# Fitting an antibody to an I36 peptidase inhibitor

An arginine on one of the target's strands offers a binder several things at once: a positive charge, hydrogen bond donors and a long side chain to lean against. It belongs to a peptidase inhibitor of family I36 from Actinomycetes, and our binder is an antibody Fv, a pair of heavy and light variable domains.

Target: MRLISRAATFGTALATAVAATIVFAGSPASAAGGYWAPSCDAGRACIRLSGGRQGPGGAVWNLDGCGYHTIKDHYDFGWAHGNAFDVKYADGRWDRVQPNSGRGLDGNNLVTGVEVLC

Starting design: VH: EVQLVQSGAEVKKPGESLKISCKGSGYSFTSGSIGWVRQMPGKGLEWMGDISLYDSYTTYSEKFKVQVTISADKSISTAYLQWSSLKASDTAMYYCARIGYISDDDYVNLFAYWGQGTLVTVSS VL: DIVMTQTPLSLSVTPGQPASISCRSSQSLDEGEDYKHLHWYLQKPGQSPQLLIYKASDRFSGVPDRFSGSGSGTDFTLKISRVEAEDVGVYYCSQKMGGLATFGQGTKVEIK

Computed backbone of the complex, before any changes:
């Protein structure tokens, strides 16, 4: 009888760990949907972290969906594609990013929310 | 009227501490940001760092982040630049500048309005 | 850091003649198609710097129309169509893209 058993494969644990990492310890910008990337993907409304800072996947938060997004950080640039959005600051001011354009944002003023206008 | 008024010239010795000030006036200064810029004698402009007067959120140039402390007192619309131990190489003109709003609705990340400068001389 | 390189570093101009100053950045200062993170300042003798041109081509309030800016990407130009005595001083290009500012070395403009 010549059966040589091999050590258990460790590949399954890696796949399980990758699935667990999709549950990030926090979308750093809001409870509403979005993702970090190095750039603003086509068709998205986007805001960039101020001060050269990086999120888990890049400096640019790509917003998912219309309506209000609760956000609590500092951002210095915004891009819109199809939809305008408003960036609201803690001091009560706000800036609008027009459709198909980018603009500077007040990177030293705390952003408290973004409203994507659809 | 936006105005930035800086504290007066300073003559110091190496090893001494120093805190210089920049007071803003105008209705929006308590929500704005102030940057500090160094100009060594006969040399160009070097950005040192910024501070928000709203929440003291601070960004430093890598070159200066361990050399100086930037702070603010928003109750009097004042930003500060501070050394714990001056060196002769700190001899320079120091400007403060208001960052951002070109107009009420147009924010551009730049130095829109400048103070008159504070000359700091450090010599034995 | 984004390195800003100005040419020439010194410029001597006959009154009424044009002047041109070049600024090159180590990285593109474009954001999307239309937004340019390049600004120009003038420091007159004995004075604080003052904003002249922002976003490459927009004149700040009170700046005469003989000053114009152009360029994109990494290459930018400031032009003075007819230099006057009050235009003497040191011109700086600058960027503050991402909140981290740098300046060019400066171009000293003199009248001869």
């Amino acid at each position: 009888m010549r059966l040589i058993s091999r050590a258990a494969t460790f590949g399954t644990a890696l796949a399980t760990a990758v699935a667990a990492t999709i549950v990030f310890a926090g979308s750093p910008a809001s409870a509403a949907g979005g993702y970090w990337a190095p750039s603003c993907d086509a068709g998205r409304a986007c805001i960039r972290l101020s001060g050269g800072r990086q999120g888990p996947g890049g400096a640019v938060w790509n917003l998912d969906g219309c309506g209000y997004h609760t956000i609590k950080d500092h951002y210095d640039f915004g891009w819109a594609h199809g939809n305008a959005f408003d960036v609201k600051y803690a001091d009560g001011r706000w800036d609008r990013v027009q459709p198909n354009s980018g603009r500077g944002l007040d990177g030293n003023n705390l952003v408290t929310g973004v409203e994507v206008l659809c | 009227e936006v105005q930035l008024v800086q504290s007066g010239a300073e003559v110091k010795k190496p090893g001494e501490s120093l805190k210089i000030s920049c007071k803003g006036s105008g209705y929006s200064f308590t929500s704005g940001s102030i940057g500090w810029v160094r100009q060594m004698p006969g040399k160009g402009l070097e950005w040192m760092g910024d501070i928000s007067l709203y929440d003291s959120y601070t960004t430093y140039s890598e070159k200066f982040k361990v050399q100086v402390t930037i702070s603010a007192d928003k109750s009097i619309s004042t930003a500060y630049l501070q050394w714990s131990s001056l060196k002769a190489s700190d001899t320079a003109m120091y400007y403060c500048a208001r960052i951002g709003y070109i107009s009420d609705d147009d924010y551009v990340n730049l130095f829109a309005y400048w103070g008159q400068g504070t000359l700091v001389t450090v010599s034995s | 850091d984004i390195v800003m390189t100005q040419t020439p570093l010194s410029l001597s101009v006959t009154p009424g003649q044009p002047a041109s100053i070049s600024c090159r950045s180590s990285q593109s200062l474009d954001e999307g198609e239309d937004y340019k993170h390049l600004h120009w300042y003038l420091q007159k003798p004995g004075q604080s710097p003052q904003l002249l041109i922002y976003k490459a081509s927009d004149r700040f309030s009170g700046v005469p129309d003989r000053f114009s800016g152009s360029g994109s990407g990494t290459d930018f130009t400031l032009k003075i169509s007819r230099v006057e005595a009050e235009d003497v001083g040191v011109y700086y290009c600058s960027q503050k893209m991402g909140g981290l500012a740098t300046f060019g070395q400066g171009t000293k403009v003199e009248i001869k």

All structures and binding changes here come from computation, not measurement. Numbering runs sequentially along each chain. Binder residues are labelled heavy or light, and unlabelled ones are the target's.

That arginine, R93, starts out hydrogen bonded to heavy S31 and heavy Y101. Heavy S33, heavy S52 and heavy Y57 gather around N108, while the light chain covers F77 and forms a salt bridge from light E31 to R48. Each mutant is built on the running best and compared with it.

## 1. Heavy D55S

Would heavy D55S tighten or loosen the grip on the target?

Prediction: Loosen it. The CDR-H2 aspartate only grazes H74, N108 and L110, yet the smaller, neutral serine leaves no reliable pose. Such faint contacts do not explain the loss.

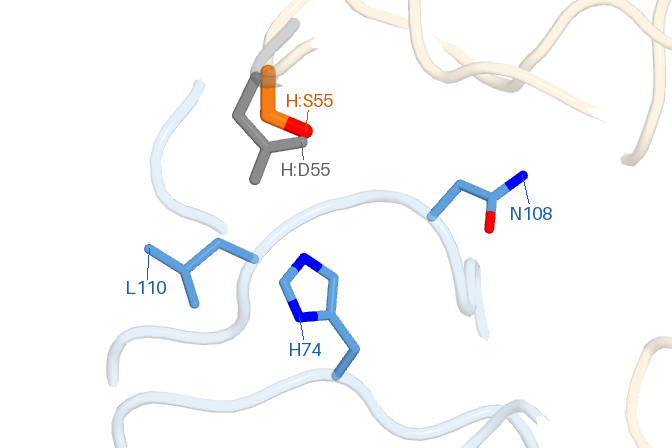
Heavy D55S, with the old side chain gray, the new one orange, and target H74, N108 and L110 blue. Each close-up shows one of several predicted models, with close polar atoms joined by dashes; a bond that most other predictions lack is treated as absent in the text.

## 2. Heavy D50G + Y101F + D106N + light G98F

Are these four mutations likely to reinforce the interaction?

Prediction: No, they likely undermine it. Beforehand, heavy D50 and heavy D106 brush N108 and R103 respectively, heavy Y101 hydrogen bonds to R93, and light G98 pairs its backbone with G51 and G52. The mutant cannot be placed with confidence. Losing the tyrosine hydroxyl may matter, but no single cause can be isolated.

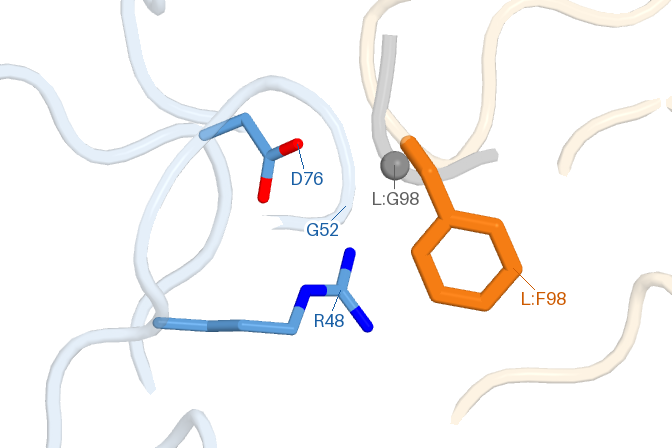
Light G98F with target R48, G52 and D76.

## 3. Light G98N

What does light G98N mean for binding?

Prediction: Enhanced binding, and a new running best. Asparagine keeps this CDR-L3 position's backbone hydrogen bonds to G51 and G52, and neighbouring light M97 gains a backbone bond to R48. Since asparagine is less flexible than glycine, it may steady a useful loop shape.

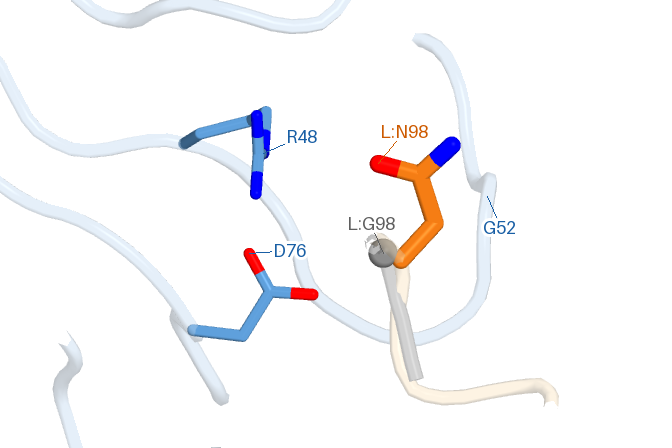
Light G98N with target R48, G52 and D76.

## 4. Heavy D55Y

Would swapping the running best for heavy D55Y improve our hit?

Prediction: No, a setback. Tyrosine rests against A90 and L110, making more contact than the aspartate. Next door, however, heavy Y54 loses both its packing on A90 and its hydrogen bond to that backbone. The two rings may compete for one patch in this pose.

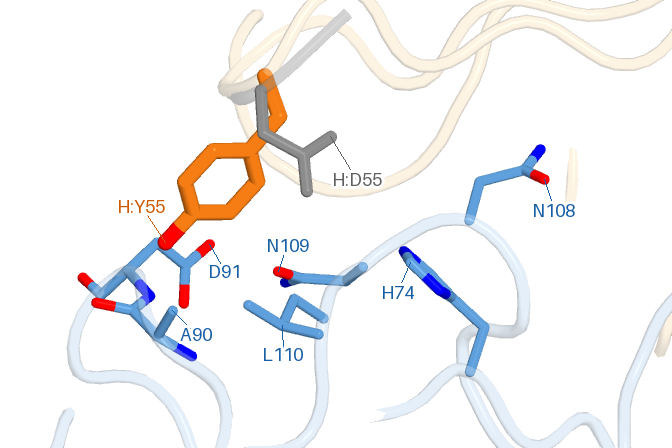
Heavy D55Y among target H74, A90, D91, N108, N109 and L110.

## 5. Heavy F29I + light H37A + M97L + N98G

Would this combination tighten or loosen the grip?

Prediction: Loosen it. Light A37 gives up the histidine's contact with F77, light L97 lacks the backbone bond to R48, and light G98 holds G51 but not G52. Heavy position 29 stays off the interface. New packing between heavy S31 and D91 apparently fails to compensate, though the blame cannot be divided.

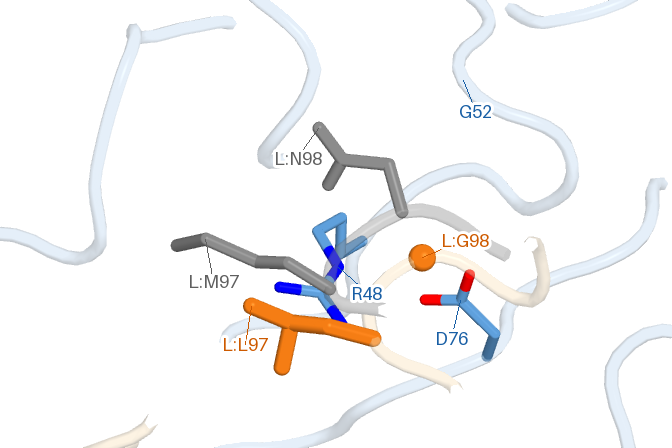
Light N98G + M97L with target R48, G52 and D76.

## 6. Heavy D105S

Is heavy D105S likely to reinforce the interaction?

Prediction: No, it likely stays as is, and so does the running best. This CDR-H3 position goes from skimming R103 to making a backbone hydrogen bond with it. Meanwhile heavy R98 comes near R93, and repulsion between these positive charges may cancel the gain.

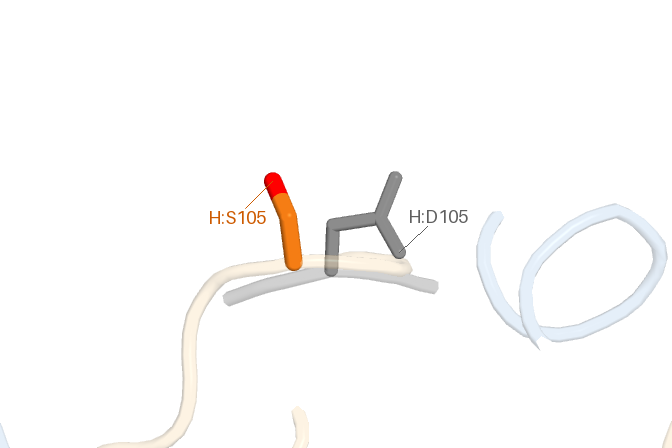
Heavy D105S, with the old binder laid onto the new pose and no target residue near enough to draw.

## 7. Heavy S33N + N109D + light E31D + N98L

How does this set of mutations affect binding?

Prediction: Greatly reduced binding. In the running best, heavy S33 bonds to N108, heavy N109 grazes D76, light E31 pairs with R48, and light N98 holds the G51 and G52 backbone. No dependable pose emerges for the mutant. Crowding at N108 or a new negative charge beside D76 could contribute, but neither is tested alone.

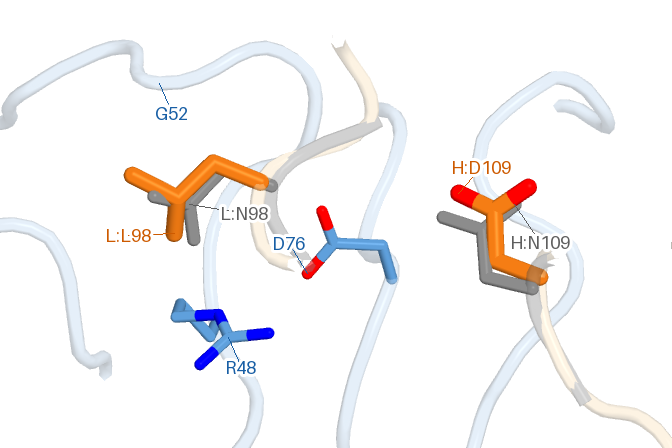
Light N98L + heavy N109D laid onto the earlier pose, with target R48, G52 and D76.

## 8. Heavy F29R + Y101F + light H37A + N98P

Would this mutant improve on the running best?

Prediction: No, a large setback. Heavy F29 has no lasting target contact, but heavy Y101 lies against R93, light H37 meets F77, and light N98 bonds through its backbone. Proline restricts the backbone and lacks an amide hydrogen, making it one plausible culprit. The mutant's pose is too uncertain to check.

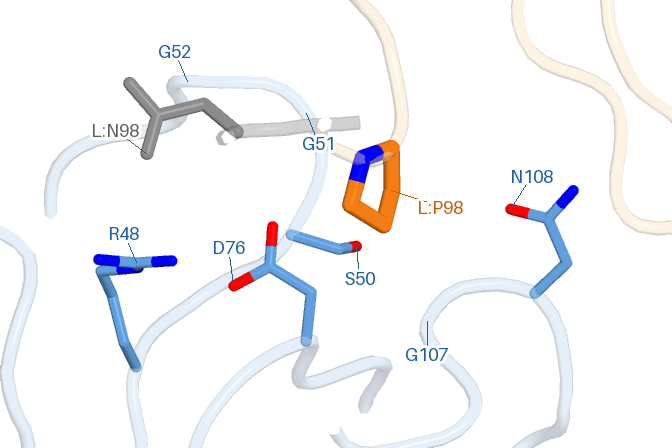
Light N98P laid onto the earlier pose, near target R48, G51, G52 and D76.

## 9. Heavy Y54L

Does heavy Y54L tighten or loosen the hold?

Prediction: Loosen it sharply. This CDR-H2 tyrosine covers A90 and D91 and hydrogen bonds to the A90 backbone. Leucine offers neither a flat ring nor a hydroxyl, and it yields no convincing pose. Hydrophobicity alone seems insufficient for this target loop.

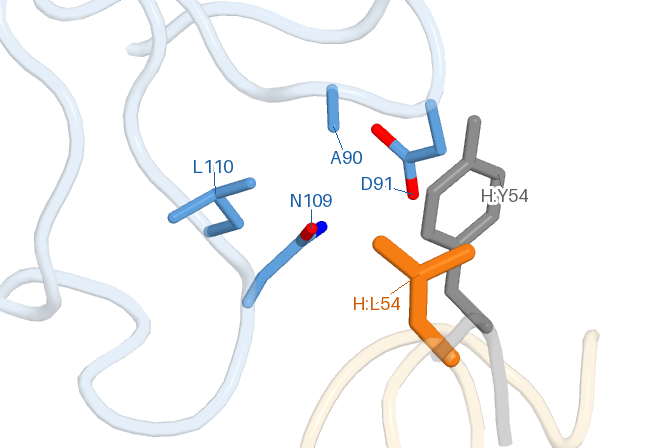
Heavy Y54L with target A90, D91, N109 and L110.

## 10. Light Y35Q

Is the interaction likely to be reinforced by light Y35Q?

Prediction: No, likely badly undermined. The CDR-L1 tyrosine lies across F77 and R103, and aromatic rings suit both phenylalanine and arginine as partners. Flexible, polar glutamine probably cannot replace that surface, and the complex has no trustworthy pose.

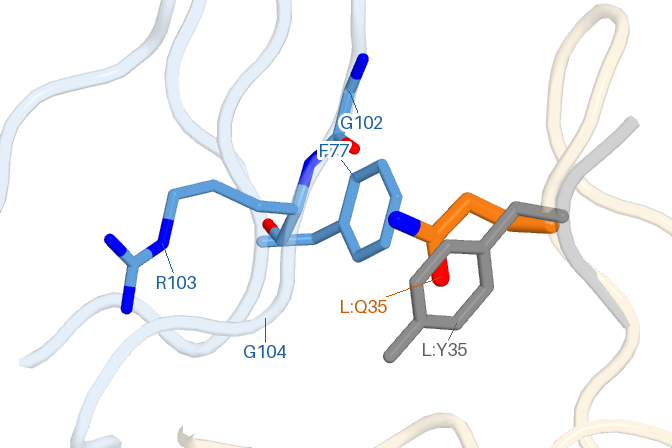
Light Y35Q laid onto the earlier pose, with target F77, G102, R103 and G104.

## 11. Heavy F29I + D105N + light E31D + N98G

What is the binding consequence of these mutations?

Prediction: Essentially unaltered binding, so none is kept. Light D31 retains the R48 salt bridge and F77 contact despite its shorter reach. Light G98 bonds to G51 and D76, heavy N105 brushes W94, D95 and R103, and heavy I29 stays clear. Hydrogen bonds from heavy S52 to N108 and light M97 to R48 disappear, suggesting neither is indispensable.

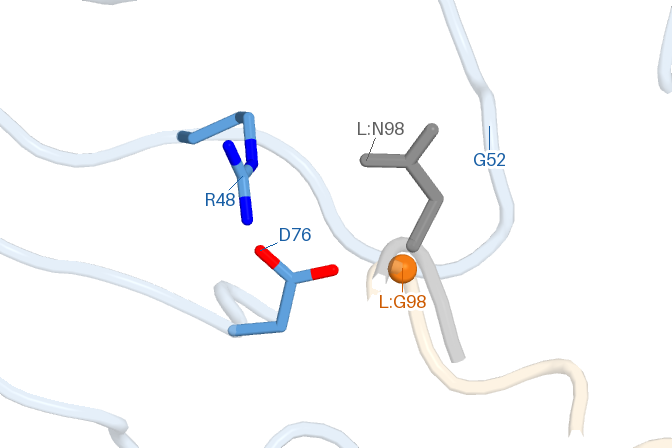
Light N98G with target R48, G52 and D76.

## 12. Heavy D55Y + D105S + A112L + light D30V

Would trading the running best for this mutant improve our hit?

Prediction: Yes, an improvement, and all four mutations carry forward. The pose shifts, with heavy Y55 settling against H74 and L110 and heavy S105 against W94. Heavy Y101 gains hydrogen bonds to D106 and N109, although heavy Y54 loses its A90 bond and heavy R98 nears R93.

Heavy L112 and light V30 make no lasting target contact but could reshape their loops. Alone, heavy D55Y hurts and heavy D105S is neutral, so the credit goes to the combination.

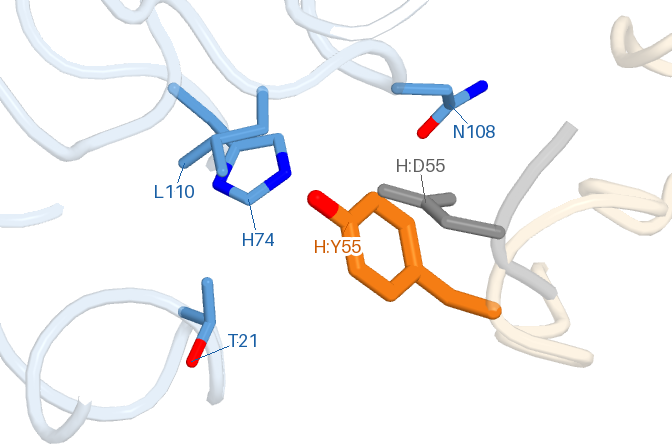
Heavy D55Y with target T21, H74, N108 and L110.

## 13. Light H37N

Would light H37N tighten or loosen the grip?

Prediction: Tighten it, making this the running best. By now the CDR-L1 histidine only skims F77, and asparagine has no persistent target contact. Across the interface, heavy Y57 gains packing against H74. The smaller residue may let the antibody settle better, but local contacts do not explain the gain.

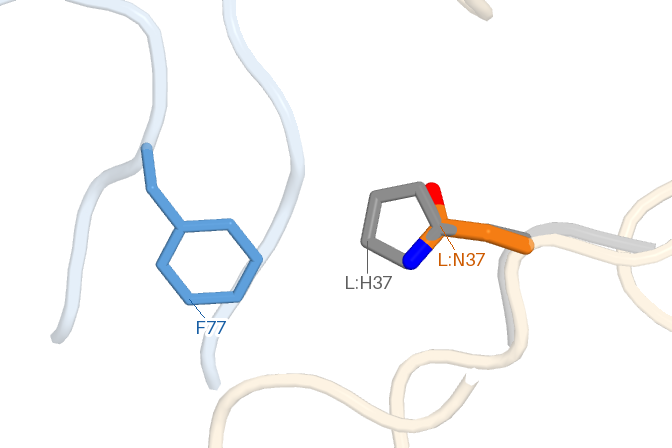
Light H37N with target F77.

## 14. Heavy S105D

Is restoring aspartate with heavy S105D likely to reinforce the interaction?

Prediction: No, it likely undermines it, so serine stays. Both residues sit against W94, and the mutant even adds a hydrogen bond from heavy S31 to D91. Holding a charge against tryptophan may be costly. That would fit the tie in mutant 6, where neither residue packs there.

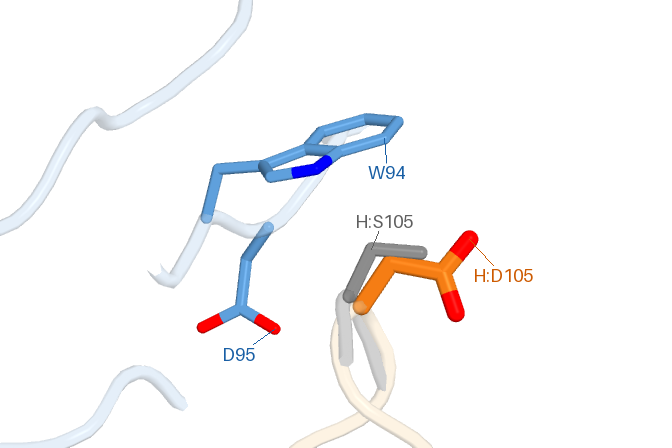
Heavy S105D with target W94 and D95.

## 15. Heavy D104W

What does heavy D104W do to binding?

Prediction: Binding is about unaltered, and the running best stands. The CDR-H3 aspartate forms a salt bridge with R93 and a backbone bond with W94. Tryptophan instead lies against G92 and R93 and hydrogen bonds to both, while heavy Y101 loses contact with Y89. The exchange appears roughly even.

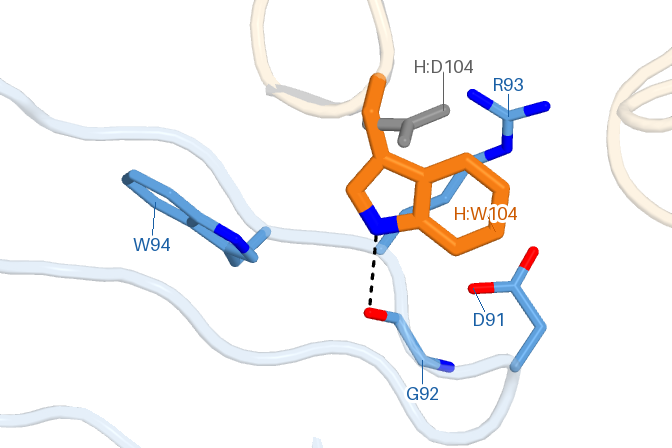
Heavy D104W with target D91, G92, R93 and W94.

## What this target wants

The best design is mutant 13, predicted to bind far better than the start. It carries heavy D55Y + D105S + A112L and light D30V + H37N + G98N.

Final design: VH: EVQLVQSGAEVKKPGESLKISCKGSGYSFTSGSIGWVRQMPGKGLEWMGDISLYYSYTTYSEKFKVQVTISADKSISTAYLQWSSLKASDTAMYYCARIGYISDSDYVNLFLYWGQGTLVTVSS VL: DIVMTQTPLSLSVTPGQPASISCRSSQSLVEGEDYKNLHWYLQKPGQSPQLLIYKASDRFSGVPDRFSGSGSGTDFTLKISRVEAEDVGVYYCSQKMNGLATFGQGTKVEIK

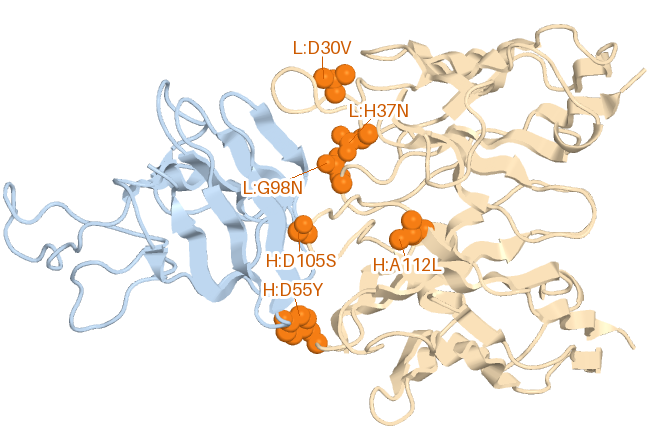
The final complex, with the target pale blue, the binder pale orange and side chains that differ from the start as orange spheres.

The predictions favor tyrosines across the interface: light Y35 over F77 and R103, heavy Y101 against Y89, R93 and D106, heavy Y57 on H74, and heavy Y107 on L105 and D106. Acids meet the target's arginines, with light E31 at R48, heavy D104 at R93 and heavy D106 at R103. There is some latitude, since heavy 104 accepts tryptophan and light 31 accepts aspartate in one combination.

Asparagine is favored at light 98 and, in the shifted pose, at light 37. That pose also prefers serine to aspartate at heavy 105, beside W94. Tyrosine at heavy 55, finally lying along N108 to L110, features in a gain only alongside other mutations.

The clearest changes to avoid are light Y35Q and heavy Y54L. Each removes a single tyrosine from the interface, and each sharply weakens predicted binding.